Student: The target is guanyl-specific ribonuclease Sa: DVSGTVCLSALPPEATDTLNLIASDGPFPYSQDGVVFQNRESVLPTQSYGYYHEYTVITPGARTRGTRRIITGEATQEDYYTGDHYATFSLIDQTC

The starting nanobody, numbered sequentially, is: EVQLVESGGGVVQPGGSLRLSCAASGFTISSAYMYWYRQAAGIERELIASISLSGSTYYADSVKGRFTISRDNSENTMYLQMNSLRAEDTGLYYCVKFGTASEYDSGDTPYYHWGQGTLVTVSS

Every structure and binding effect here comes from computation, not experiment.

Could you check whether Tyr35 to Ile with Leu53 to Gln gives the target a stronger partner than the starting parent?

Tutor: No, a far weaker one is predicted. In the parent, Tyr35 rests against target Pro60, while Leu53 in CDR2 packs against target Asp17 and Leu21. The new design has no reliable pose, so lost nonpolar packing is only a plausible cause.

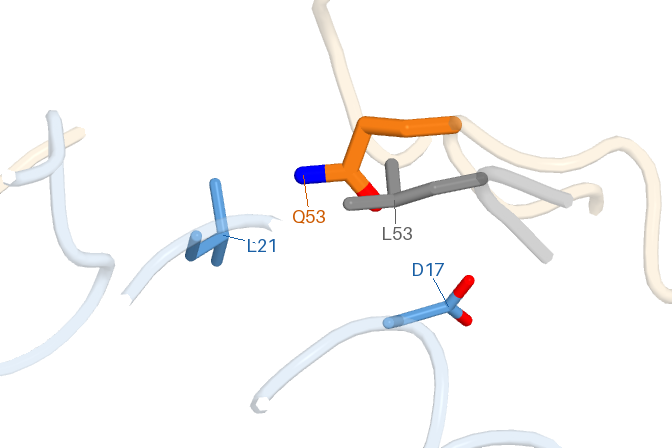
Leu53 to Gln beside target Asp17 and Leu21, with the old side chain gray, the new orange and the target blue. These views use one predicted model apiece and draw its polar contacts as dashes; the text counts only contacts that most of the models share.

Student: Does binding get worse or better with Ser52 to Arg and Pro110 to Trp?

Tutor: Far worse, the prediction says. Ser52 grazes target Glu14 and Asp17, and Pro110 in CDR3 lies against target Arg63 and Thr64. Either bulky replacement might crowd the interface, but no dependable pose emerges.

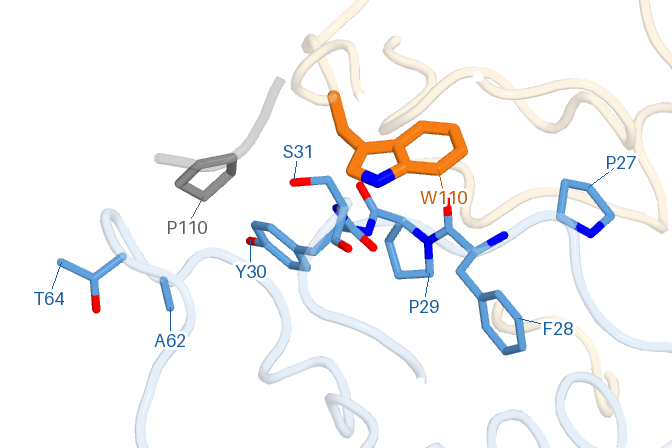
Pro110 to Trp, overlaid on the parent's pose, near target Tyr30, Ala62 and Thr64.

Student: Phe98 to Arg would impair recognition of the target. True?

Tutor: True, predicted recognition is severely impaired. Phe98 in CDR3 meets target Pro29, Tyr30 and Ile58. The design cannot be placed with confidence, but this largely nonpolar patch probably accommodates a charge poorly.

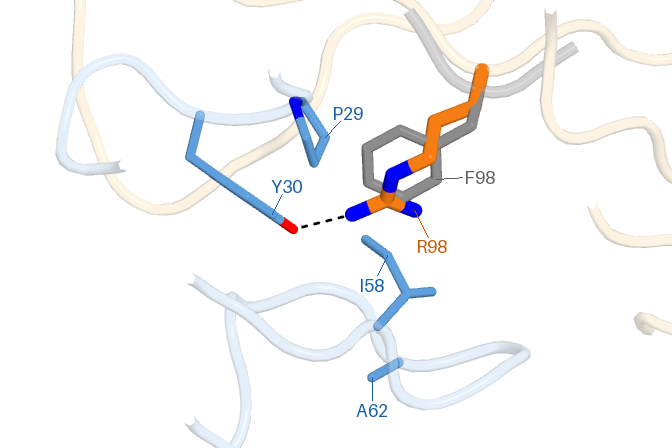
Phe98 to Arg among target Pro29, Tyr30 and Ile58.

Student: What's the binding verdict on Ser56 to Met with Asp108 to Asn?

Tutor: Unfavorable: weaker predicted binding. Met56 touches target Pro13, as serine does. Asn108 keeps the hydrogen bonds to target Gln32 and the Arg65 backbone but, being neutral, loses the Arg65 salt bridge. Binder Tyr33 also loses its hydrogen bond to target Asp17. Either loss could matter.

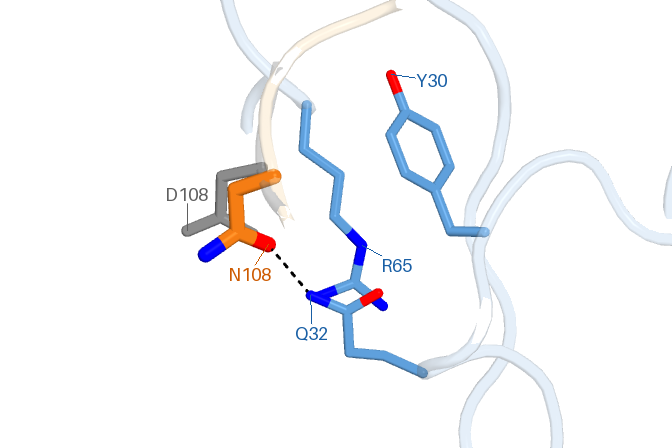
Asp108 to Asn near target Tyr30, Gln32 and Arg65.

Student: Does Tyr58 to Glu with Phe98 to Leu make a stronger partner than the parent?

Tutor: Yes, a stronger one is predicted, and it becomes the parent. The contacts don't explain why. Leu98 keeps only target Ile58 of phenylalanine's three partners, and Glu58, replacing a CDR2 tyrosine with no stable contact, puts a like charge near target Glu14.

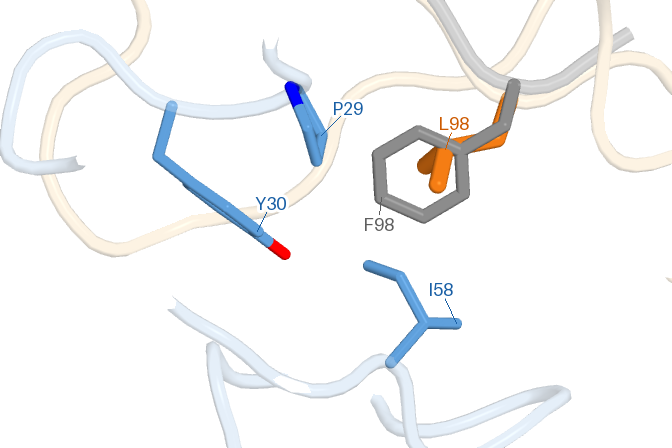
Phe98 to Leu among target Pro29, Tyr30 and Ile58.

Student: Is binding worse or better with Ser50 to Met?

Tutor: Worse, as modelled. Ser50 only brushes target Pro60. Methionine packs against it, but binder Tyr35 no longer does, suggesting that the longer side chain displaces a more useful contact.

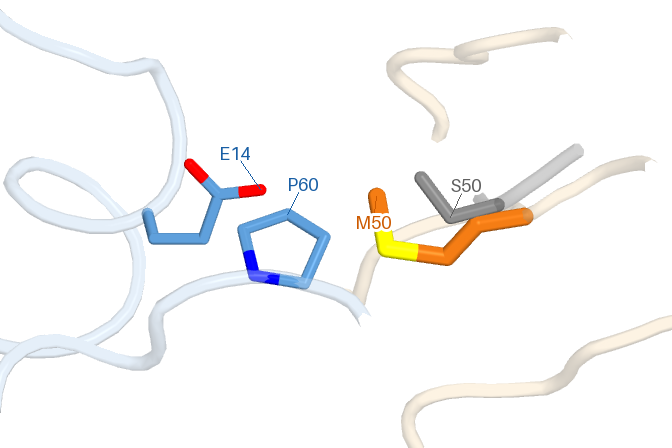
Ser50 to Met near target Glu14 and Pro60.

Student: Thr100 to Leu would impair recognition. True?

Tutor: Not true; predicted recognition improves, and this becomes the parent. Thr100 skims target Phe28 and Pro29, whereas the longer, nonpolar leucine reaches target Pro27. Binder Leu98 also gains packing with Pro29, and the binder's Gly107 backbone hydrogen-bonds to target Gln32, so CDR3 seems better seated.

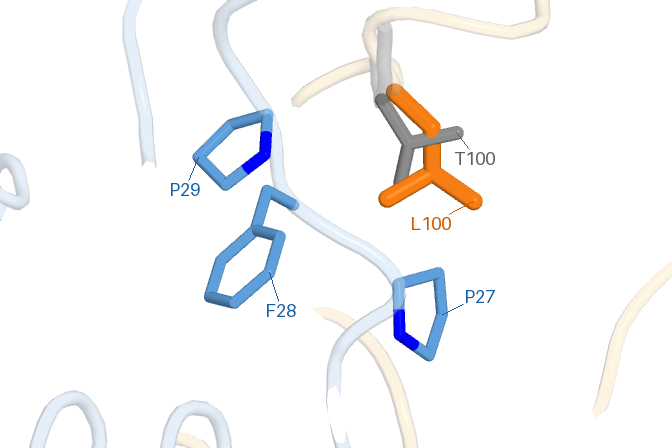
Thr100 to Leu beside target Pro27, Phe28 and Pro29.

Student: What's the verdict on Tyr35 to Val with Leu53 to Lys?

Tutor: Very unfavorable: much weaker predicted binding, with no trustworthy pose. Valine may be too short to reach target Pro60. Lysine might seem suited to target Asp17, but it replaces a leucine that also contacts the target's nonpolar Leu21. The two effects can't be separated.

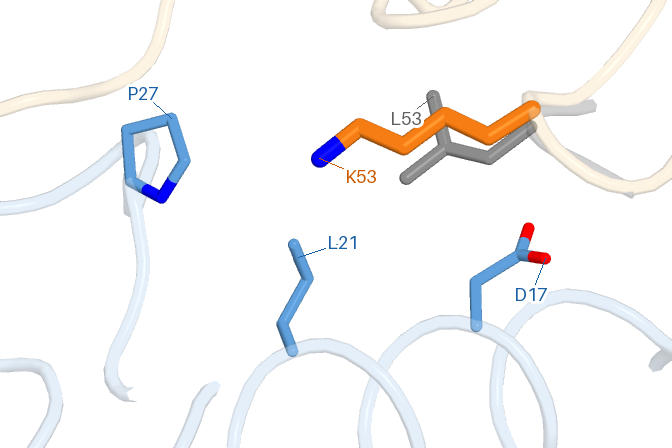
Leu53 to Lys, overlaid on the parent's pose, near target Asp17, Leu21 and Pro27.

Student: Could you check whether Tyr112 to Phe gives the target a stronger partner?

Tutor: No, an equivalent one is predicted, so the parent stays. Removing the hydroxyl costs this CDR3 residue its hydrogen bond to the backbone of target Ala62. That bond apparently adds little, perhaps because water can substitute.

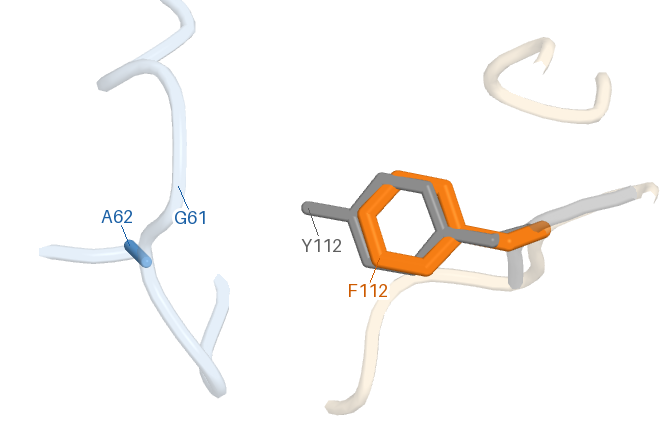
Tyr112 to Phe near target Gly61 and Ala62.

Student: Does binding get worse or better with Ser56 to Gly?

Tutor: Most likely neither, by the prediction, and Ser56 stays. Without a side chain, this position nearly loses touch with target Pro13. Two gains may compensate: binder Ser50 packs against target Pro60, and binder Ser52 hydrogen-bonds to target Asp17.

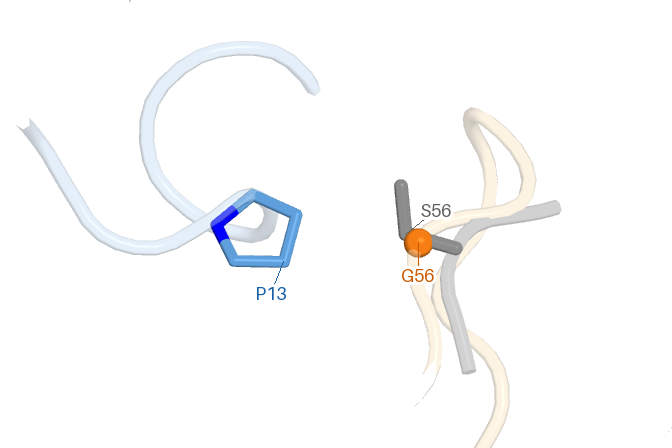
Ser56 to Gly beside target Pro13.

Student: Leu98 to Arg with Thr109 to Glu would impair recognition. True?

Tutor: True, predicted recognition suffers greatly. Arg98 keeps target Ile58 and hydrogen-bonds to Tyr30 but loses Pro29, while binder position 109 hardly engages either way. Elsewhere, binder Ala101 and Asp105 lose contacts with target Ser31, and Asp108 loses its salt bridge to target Arg65. The earlier single replacement makes Arg98 the likelier cause, though Glu109 may contribute.

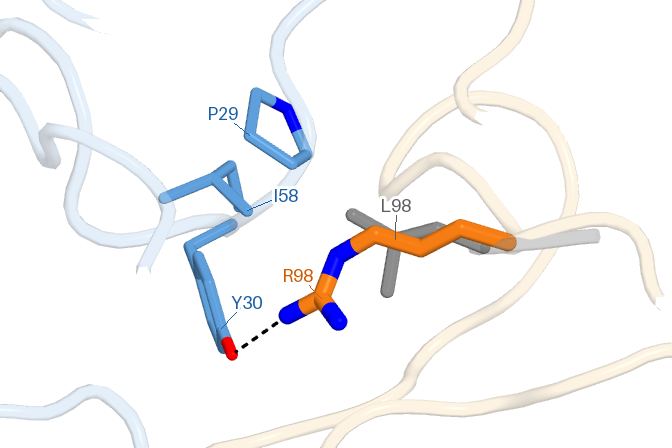
Leu98 to Arg among target Pro29, Tyr30 and Ile58.

Student: What's the binding verdict on Leu100 to Val with Ala101 to Gly?

Tutor: Unfavorable: weaker computed binding. Valine falls short of target Pro27. Glycine keeps the backbone hydrogen bonds to target Phe28 and Pro29 but loses alanine's packing against Tyr30 and Ser31. Trimming these side chains probably leaves a looser fit.

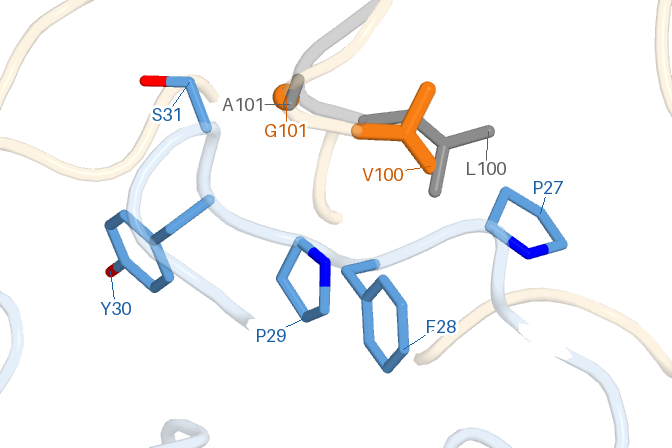
Leu100 to Val and Ala101 to Gly along target Pro27 through Ser31.

Student: Does Pro110 to Phe make a stronger partner than the parent?

Tutor: No, a weaker one is expected. Phenylalanine keeps target Arg63 and Thr64 and adds Tyr30, Ile58 and Arg65, and new hydrogen bonds appear. However, framework Glu44 loses its salt bridge to target Arg63, and binder Ala101 and Asp105 lose hydrogen bonds to target Pro29 and Ser31, respectively. The ring may rearrange CDR3 at a cost the added contacts don't repay.

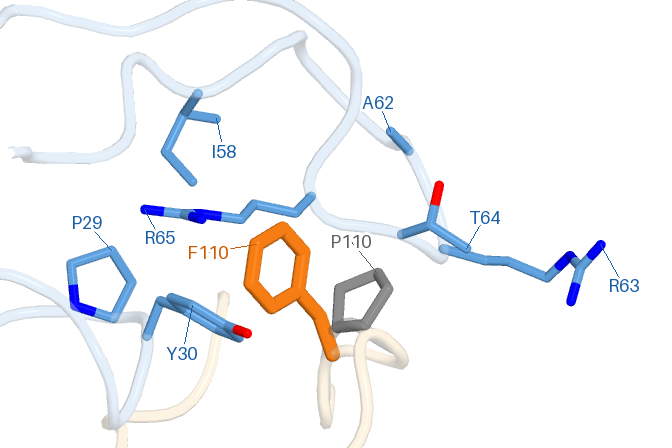
Pro110 to Phe among target Tyr30, Ile58, Arg63, Thr64 and Arg65.

Student: Is binding worse or better with Ser54 to Tyr and Asp105 to Tyr?

Tutor: Worse, according to the prediction. Tyr54 packs against target Asp17 and Asn20 and hydrogen-bonds to Asn20, but of serine's two bonds to Asp17, only the backbone one remains. Tyr105 trades a hydrogen bond to target Ser31 for packing. Small polar residues may fit better at one or both sites.

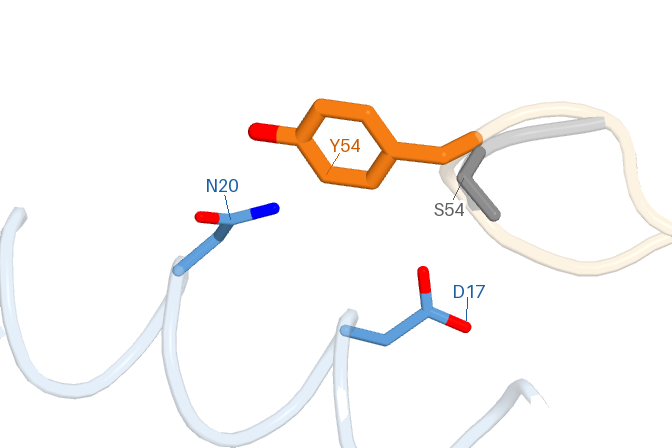
Ser54 to Tyr beside target Asp17 and Asn20.

Student: Tyr35 to Thr would impair recognition. True?

Tutor: True, predicted recognition drops sharply. The short threonine loses target Pro60, and binder Tyr33 loses its hydrogen bond to target Asp17. This single replacement suggests that losing the ring also hurts the earlier Ile35 and Val35 designs.

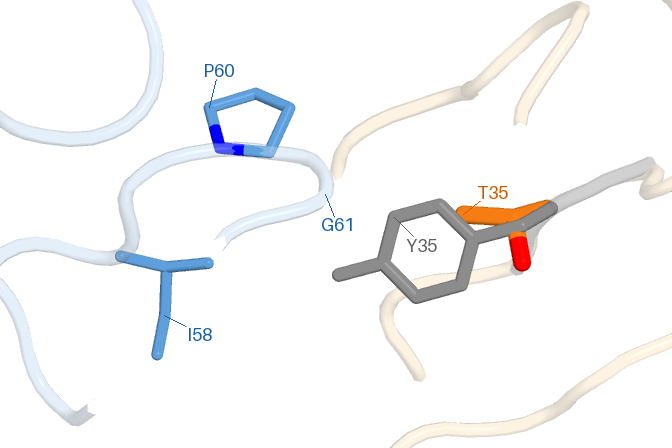
Tyr35 to Thr near target Ile58, Pro60 and Gly61.

Student: What's the verdict on Ser52 to Thr with Ser54 to Thr?

Tutor: Favorable: stronger predicted binding, and both are kept. Thr52 rests against Pro13 and Glu14 on the target's helix, where serine makes only glancing contact. Thr54 keeps the backbone hydrogen bond to target Asp17 but loses the side-chain one, so that bond appears dispensable. The added methyl at 52 may fill a small gap, though neither replacement is tested alone.

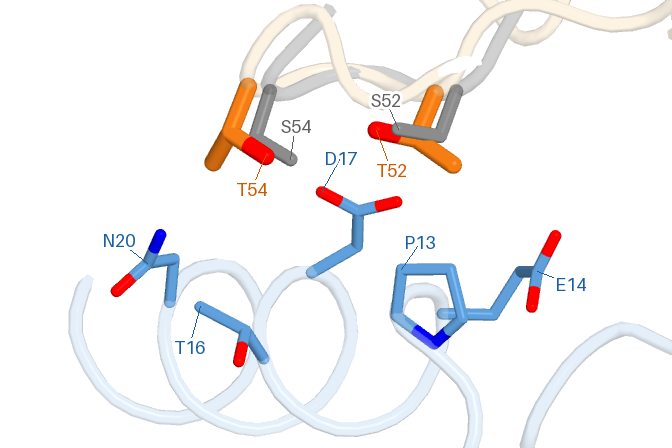
Ser52 to Thr and Ser54 to Thr near target Pro13, Glu14, Asp17 and Asn20.

Student: Which design is best overall?

Tutor: That last one, predicted to bind far better than the start, with a confidently modelled interface. It carries Ser52 to Thr, Ser54 to Thr, Tyr58 to Glu, Phe98 to Leu and Thr100 to Leu.

Its sequence is: EVQLVESGGGVVQPGGSLRLSCAASGFTISSAYMYWYRQAAGIERELIASITLTGSTEYADSVKGRFTISRDNSENTMYLQMNSLRAEDTGLYYCVKLGLASEYDSGDTPYYHWGQGTLVTVSS

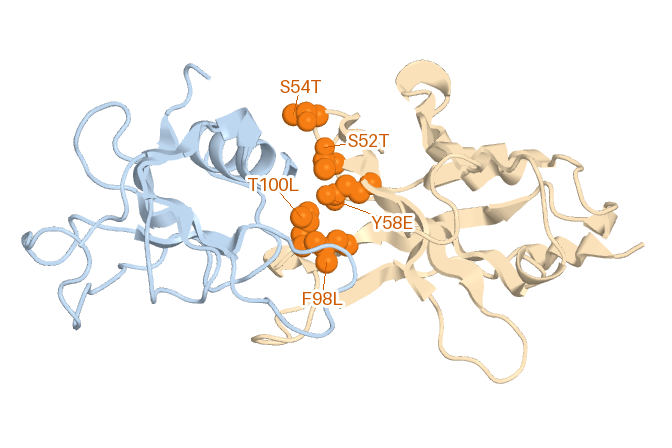
The final complex, with the target pale blue, the binder pale orange and side chains that differ from the start as orange spheres.

Student: What does this target want from a binder?

Tutor: The predictions favor well-sized packing partners for its nonpolar loop residues: binder Tyr35 against target Pro60, Leu100 against Pro27, and a hydrophobic residue at 98 against Pro29 and Ile58. Along the target's helix, they favor threonines at binder positions 52 and 54 together, with Tyr33 and Leu53 retained around target Asp17. In CDR3, the favored designs keep compact Ala101 and Pro110, Asp105 for target Ser31, and Asp108 for target Arg65, though of these only Pro110 is tested alone.

The predictions disfavor a short side chain at 35, arginine at 98, and bulky residues at 50 or 110. Extra contacts seem to be a poor bargain when they displace the ones that carry the interface.